# Designing a minibinder for a Deinococcus metal-sensitive regulator

The surface our binder covers is a largely helical stretch in the second half of its target, a metal-sensitive transcriptional regulator from Deinococcus. Greasy side chains sit there among charged ones, facing two helices of a 76-residue minibinder.

Here is the target: MSDDRQPEVDLTTKHLDPDVLKGLQNRLSRVEGHVRGVNKMIESGSPCDLVLVQLSAIKAAIVKVEGILLEDHIDSCVIPAVQAGQGEAAVKSLKKALQKLL

And here is the starting binder: DNEYLREIYRLLAELYDRIREENAEAVERLAAAARSAGGDDGDSIIEYLADAIAQNNSMLEVLYRIIRRIAELIRQ

Here is the predicted structure of the unmutated complex.
């Protein structure tokens, strides 16, 4: 038996709480369906202001996903890394993530 | 450990403050839109701004929970 893959660290998705990850995927599936619904509204000639309201609701759903992911990442990855003596790397990783949200 | 937790606290507090400032601007825009609304087209702008405020509030709630937990860990 051989395993020629390099060790790969995937800290963001494989170390998250499985129930939280499933909930995120379910929420994203709903966003996907909502986006498809808006596409059909545009195709059928719906008023632009109604389309904009739907797009705003989609953005709200995405912000909810972002919040859940950030909270779980801090609880499951960042805090444990600090407590395990890897605090400098944990802070640097969090800074990068937060800069993309600002 | 506590020095890194304090830095994490500072970063999250900074994000919280920035979102709070953006939300204050959205509230001012909503108030202005409400004063100017005289017809049906004003309702869509108001609804859009209210949704933007709700988005900011959702993230602020998450950040507040995390910040409280970090502060609690620092006190231990």

Every structure and binding change you will meet is computed, reflecting a model's judgment of each interface rather than a measurement. Swaps are always in the binder, and we compare each mutant with the parent sequence, the best design so far.

## Along the second helix

We begin with Q55H and R65L. Q55 hydrogen-bonds to the backbone of target S56 and rests against K59 and A60, while R65 forms a salt bridge with target E71. With these swaps, the binder is predicted to bind more loosely. The model cannot place it reliably, so losing those polar links is only a possible explanation.

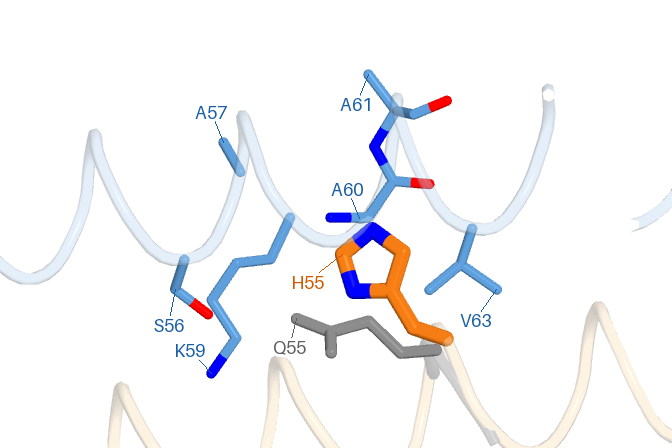
Q55H laid onto the parent's pose near target S56, K59 and A60, with the old side chain gray, the new one orange and target residues blue. These views use one predicted model apiece and draw its polar contacts as dashes; only those that persist from model to model count as bonds in the text.

Next come S58D and M59Y. S58 grazes target K64, and M59 lies against target V63, E66 and G67. Grafting these onto the parent sequence loosens its predicted grip. D58 pairs with K64 and Y59 hydrogen-bonds to target E66, but the G67 contact goes, as does binder Y48's hydrogen bond. Perhaps exposed polar links cannot replace methionine's flexible fit.

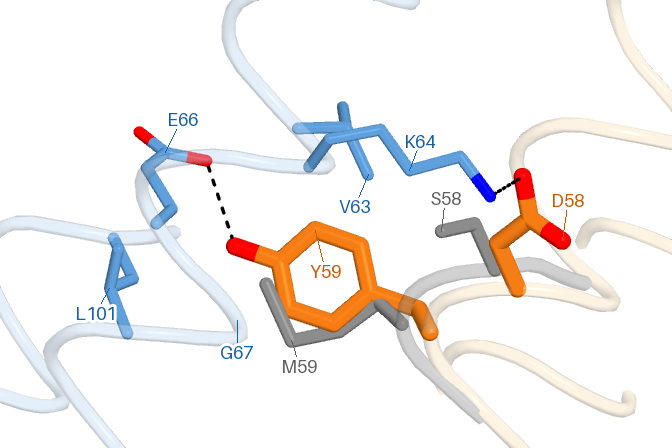
S58D and M59Y beside target V63, K64, E66 and G67.

Now take Y48F and D51N. Both old residues touch target S56; D51 hydrogen-bonds to it, and Y48 to target K59. Predicted affinity is higher, and both swaps enter the parent sequence. F48 trades its hydrogen bond for contact with target V53, while N51 keeps its bond and reaches target A57. Less polar side chains may suit this patch, though we cannot divide the credit.

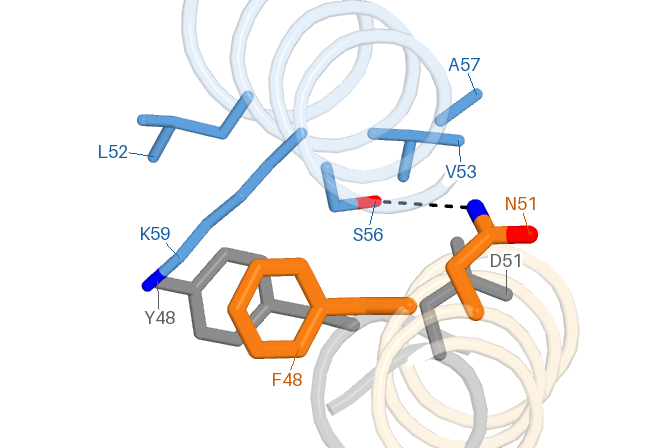
Y48F and D51N near target V53, S56, A57 and K59.

## Across both helices

Our next mutant combines E7R, on the first helix, with S58T. E7 touches target V91, and S58 skims target K64. In the model, this form performs on a par with its parent, which we keep. R7 bridges to target E88 but approaches the positive K95. T58 meets target V63 and K64, while binder M59 loses V63 and G67. Gains and losses may cancel.

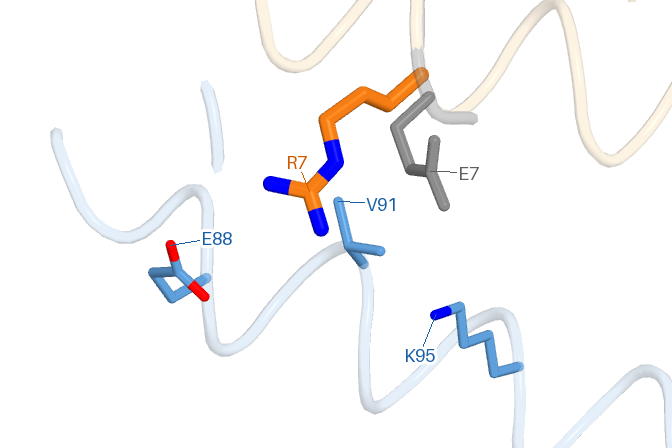
E7R among target E88, V91 and K95.

Consider E7Q with I66Y. E7 rests on target V91, and I66 on target E71 and I74. Modelled in complex, this mutant seems a much weaker binder. Q7 keeps V91, and Y66 retains its neighbors and adds a hydrogen bond to target D75. The contacts don't explain the drop, though the ring may be too bulky.

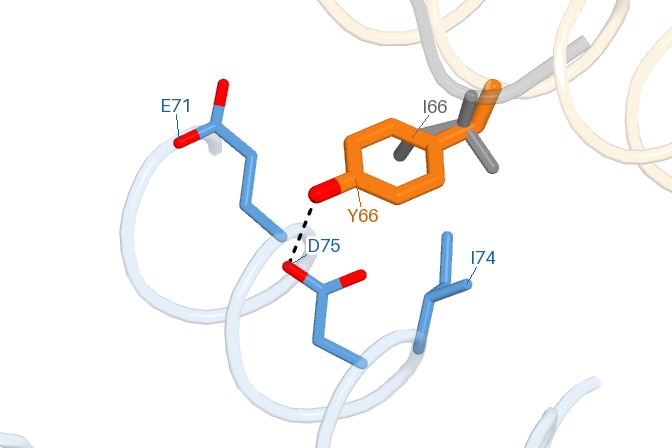
I66Y beside target E71, I74 and D75.

We turn to L11I and F48S. L11 lies against target K95, and F48 against target V53 and S56. The calculation shows a loss in affinity. I11 adds target L94, but S48 hardly reaches either partner, and binder L12 loses target L98. Removing the ring probably costs buried surface, although isoleucine's different shape may contribute.

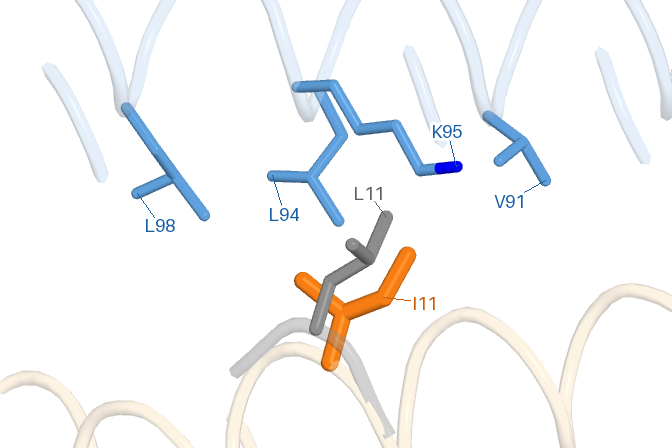
L11I among target V91, L94, K95 and L98.

Now we pair S58T with I66E. S58 brushes target K64, while I66 contacts target E71 and I74. With this pair, the binder is predicted to bind more tightly, and we carry both forward. T58 sits against target V63 and K64, and binder Q55 regains a backbone hydrogen bond to S56 that had lapsed. E66 keeps I74 but approaches the target's acidic E71 and D75. That should be unfavorable, and T58 brought no gain alongside E7R, so the cause remains uncertain.

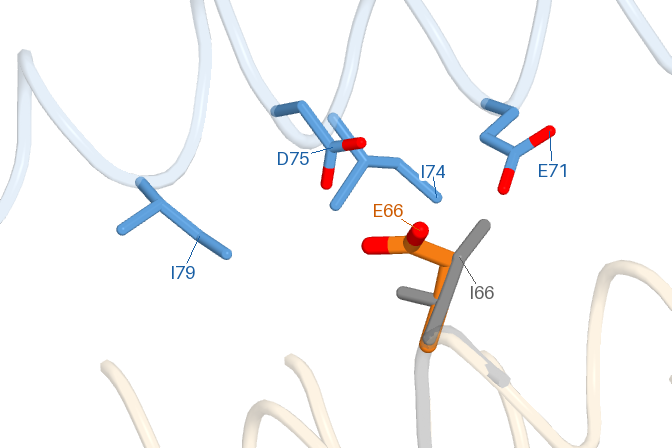
I66E near target E71, I74, D75 and I79.

Next are L12S and R65T. L12 nestles among target I74, L94 and L98, and R65 pairs with target E71. These swaps greatly loosen the predicted grip. S12 only grazes L94, and T65 has no lasting partner. Losing a hydrophobic anchor and a salt bridge together is the likely reason.

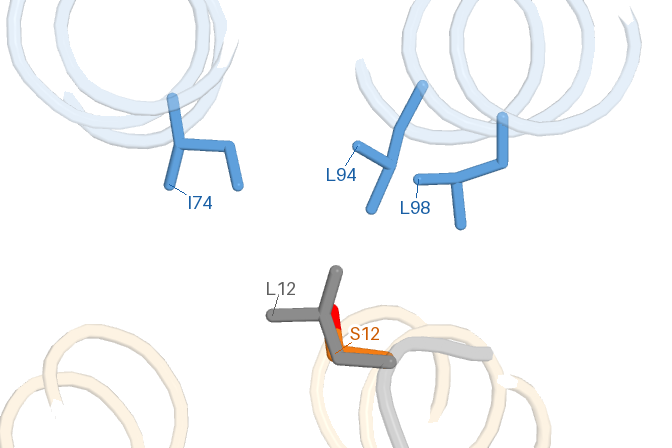
L12S facing target I74, L94 and L98.

Then we try L5F and E66V. L5 touches target V82, and binder E66 touches target I74, close to the two acids. Predicted affinity is similar, so the parent stays. F5 spreads across target I79, V82 and Q83, and V66 removes the charge conflict while touching E71 and I74. Binder R69 gains a bridge to E71 but loses I79. These contacts don't explain the lack of gain.

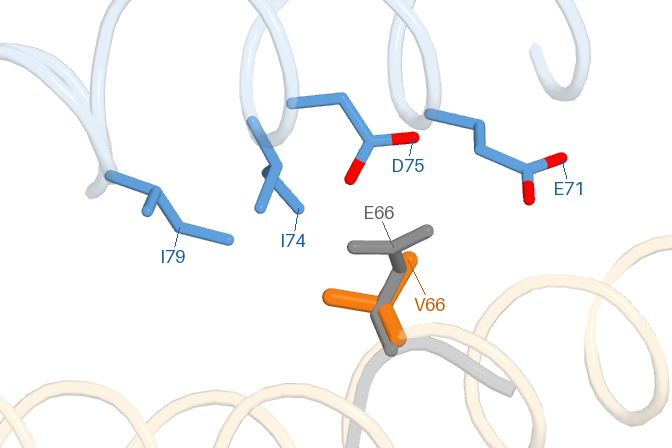
E66V beside target E71, I74, D75 and I79.

## The target's tail and the interface margins

Take L15K with A52V. L15 contacts the target's last residue, L102, and A52 has no regular partner. This form is predicted to perform better, and becomes the parent sequence. K15 lies along target L98 and L101 and hydrogen-bonds to the L98 backbone, while V52 still makes no stable contact. Lysine's greasy stem and polar tip plausibly suit this helix end, though valine could help indirectly.

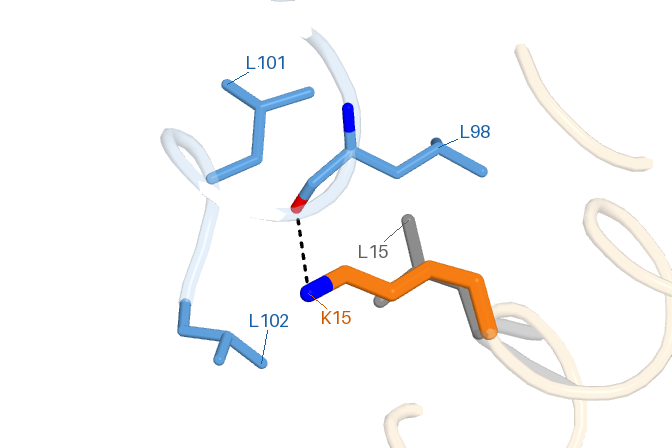
L15K near target L98, L101 and L102.

Now for I19K and G42S, where neither old residue consistently touches the target. In the modelled complex, this mutant seems no different as a binder, and we set it aside. K19 hydrogen-bonds to the backbone of target L102, S42 finds no partner, and binder M59 loses two neighbors. A bond to an exposed chain end may be worth little.

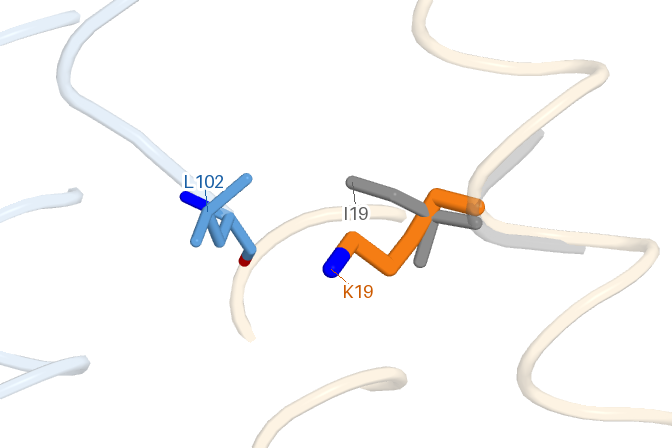
I19K beside target L102.

We move to D41S and A54K. D41 sits near the like-charged target D49, and A54 makes no steady contact. Computed affinity is essentially unchanged, so the parent stands. S41 removes the repulsion without finding a partner, and K54 just brushes target A60. Both positions are probably too peripheral to matter much.

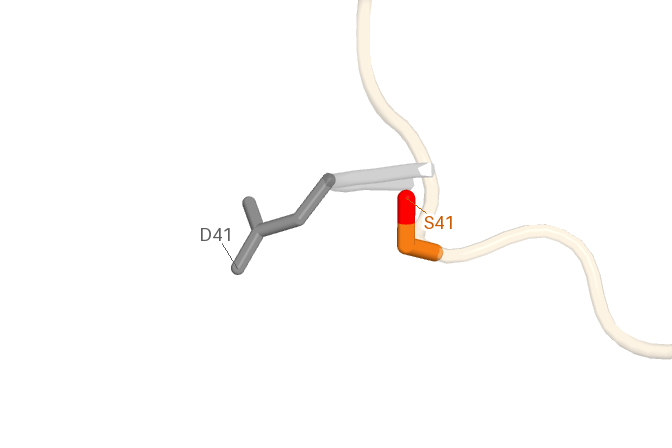
D41S, with no target residue close enough to draw.

## The faces of both helices

E7R returns, now with Y16F. E7 touches target V91, and Y16 has no consistent partner. The binder is predicted to bind as before, and we keep neither swap. R7 again bridges to target E88, while F16 stays out of contact. Water may compete too well for that bridge to pay.

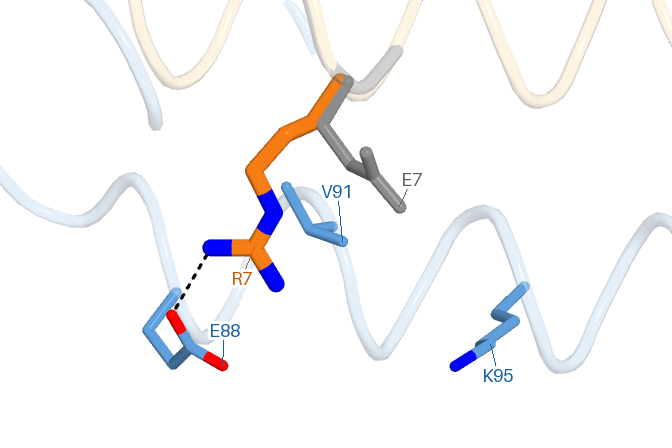
E7R near target E88, V91 and K95.

Next we have L5A and R69K. L5 rests on target V82, while R69 bridges to target D75 and touches I79. Adding these loosens the predicted grip. K69 keeps both partners, but A5 scarcely reaches V82, and binder Y4, L12 and L73 each lose a hydrophobic neighbor. Thinner packing is the likely cost.

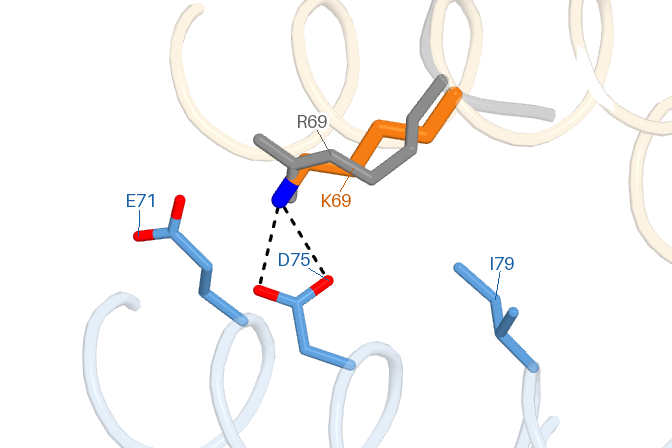
R69K beside target E71, D75 and I79.

Consider F48S with Q55F. F48 covers target S56, while Q55 hydrogen-bonds to that residue's backbone and touches target K59, A60 and V63. Predicted affinity is far lower. S48 nearly loses S56, and F55 keeps the packing but cannot form the hydrogen bond. Weakening two holds on one target residue probably accounts for this.

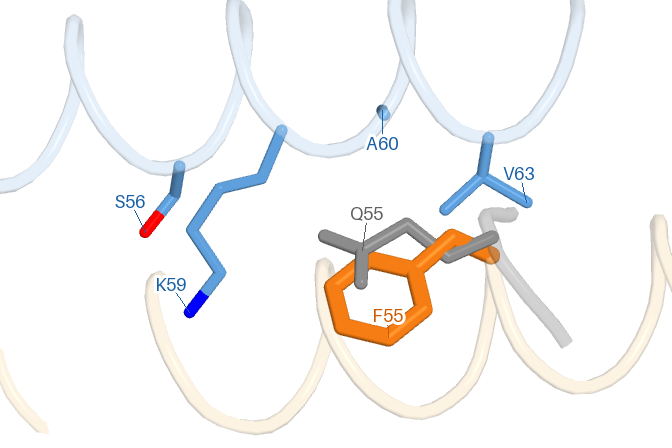
Q55F among target S56, K59, A60 and V63.

Here we combine L11V and F48A. L11 contacts target L94 and K95, and F48 lies over target S56. This form is predicted to perform far worse than its parent. V11 keeps its partners, but A48 hardly reaches S56, and binder L12 and K15 lose hydrophobic contacts. Smaller side chains may leave both patches underfilled.

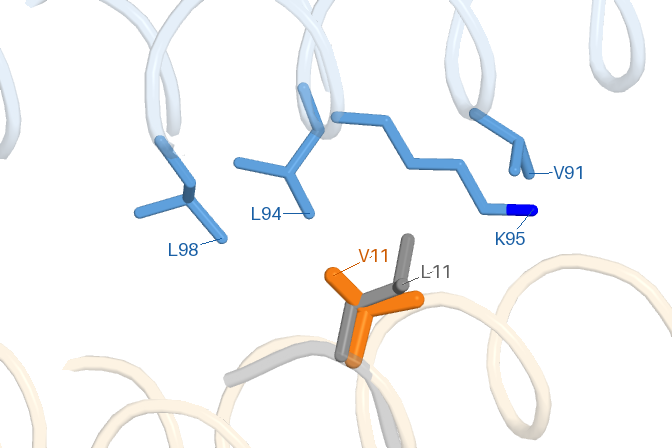
L11V among target V91, L94, K95 and L98.

## What this surface asks of a binder

Our best design carries L15K, Y48F, D51N, A52V, S58T and I66E. It is confidently modelled and predicted to bind far better than the start.

Its sequence is: DNEYLREIYRLLAEKYDRIREENAEAVERLAAAARSAGGDDGDSIIEFLANVIAQNNTMLEVLYREIRRIAELIRQ

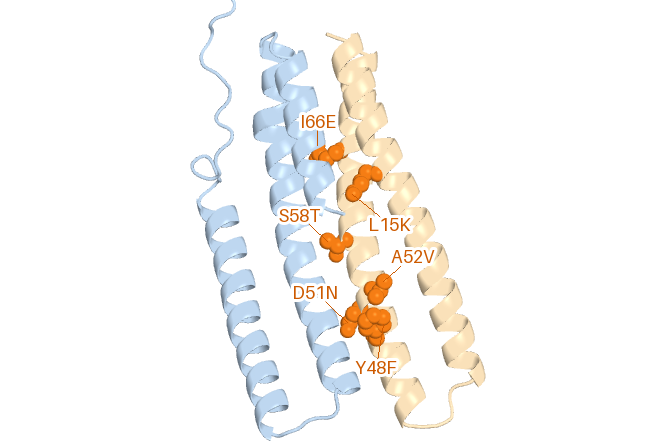
The final complex, with the target pale blue, the binder pale orange and side chains that differ from the start as orange spheres.

On the binder's first helix, the predictions favor substantial hydrophobic side chains, notably leucines at 5, 11 and 12. With Y4 and I8, they cover the target from I74 to L98. Lysine suits position 15, beside the target's tail.

On the second helix, they favor phenylalanine at 48 and the hydrogen-bonding amides N51 and Q55 around target S56. Binder T58, M59 and V62 pack the middle, R65 and R69 meet target E71 and D75, and I70 and L73 cover target I79. Binder position 66 touches target I74 with glutamate or valine, so its need for a charge is unproven.

The predictions argue against shrinking 5, 11, 12 or 48, placing rings at 55, 59 or 66, and removing the charge at 65. Because every swap came with a partner, these remain inferences. Extra polar links at the margins, as at 7 and 19, bring no predicted gain, so preserve the packing first.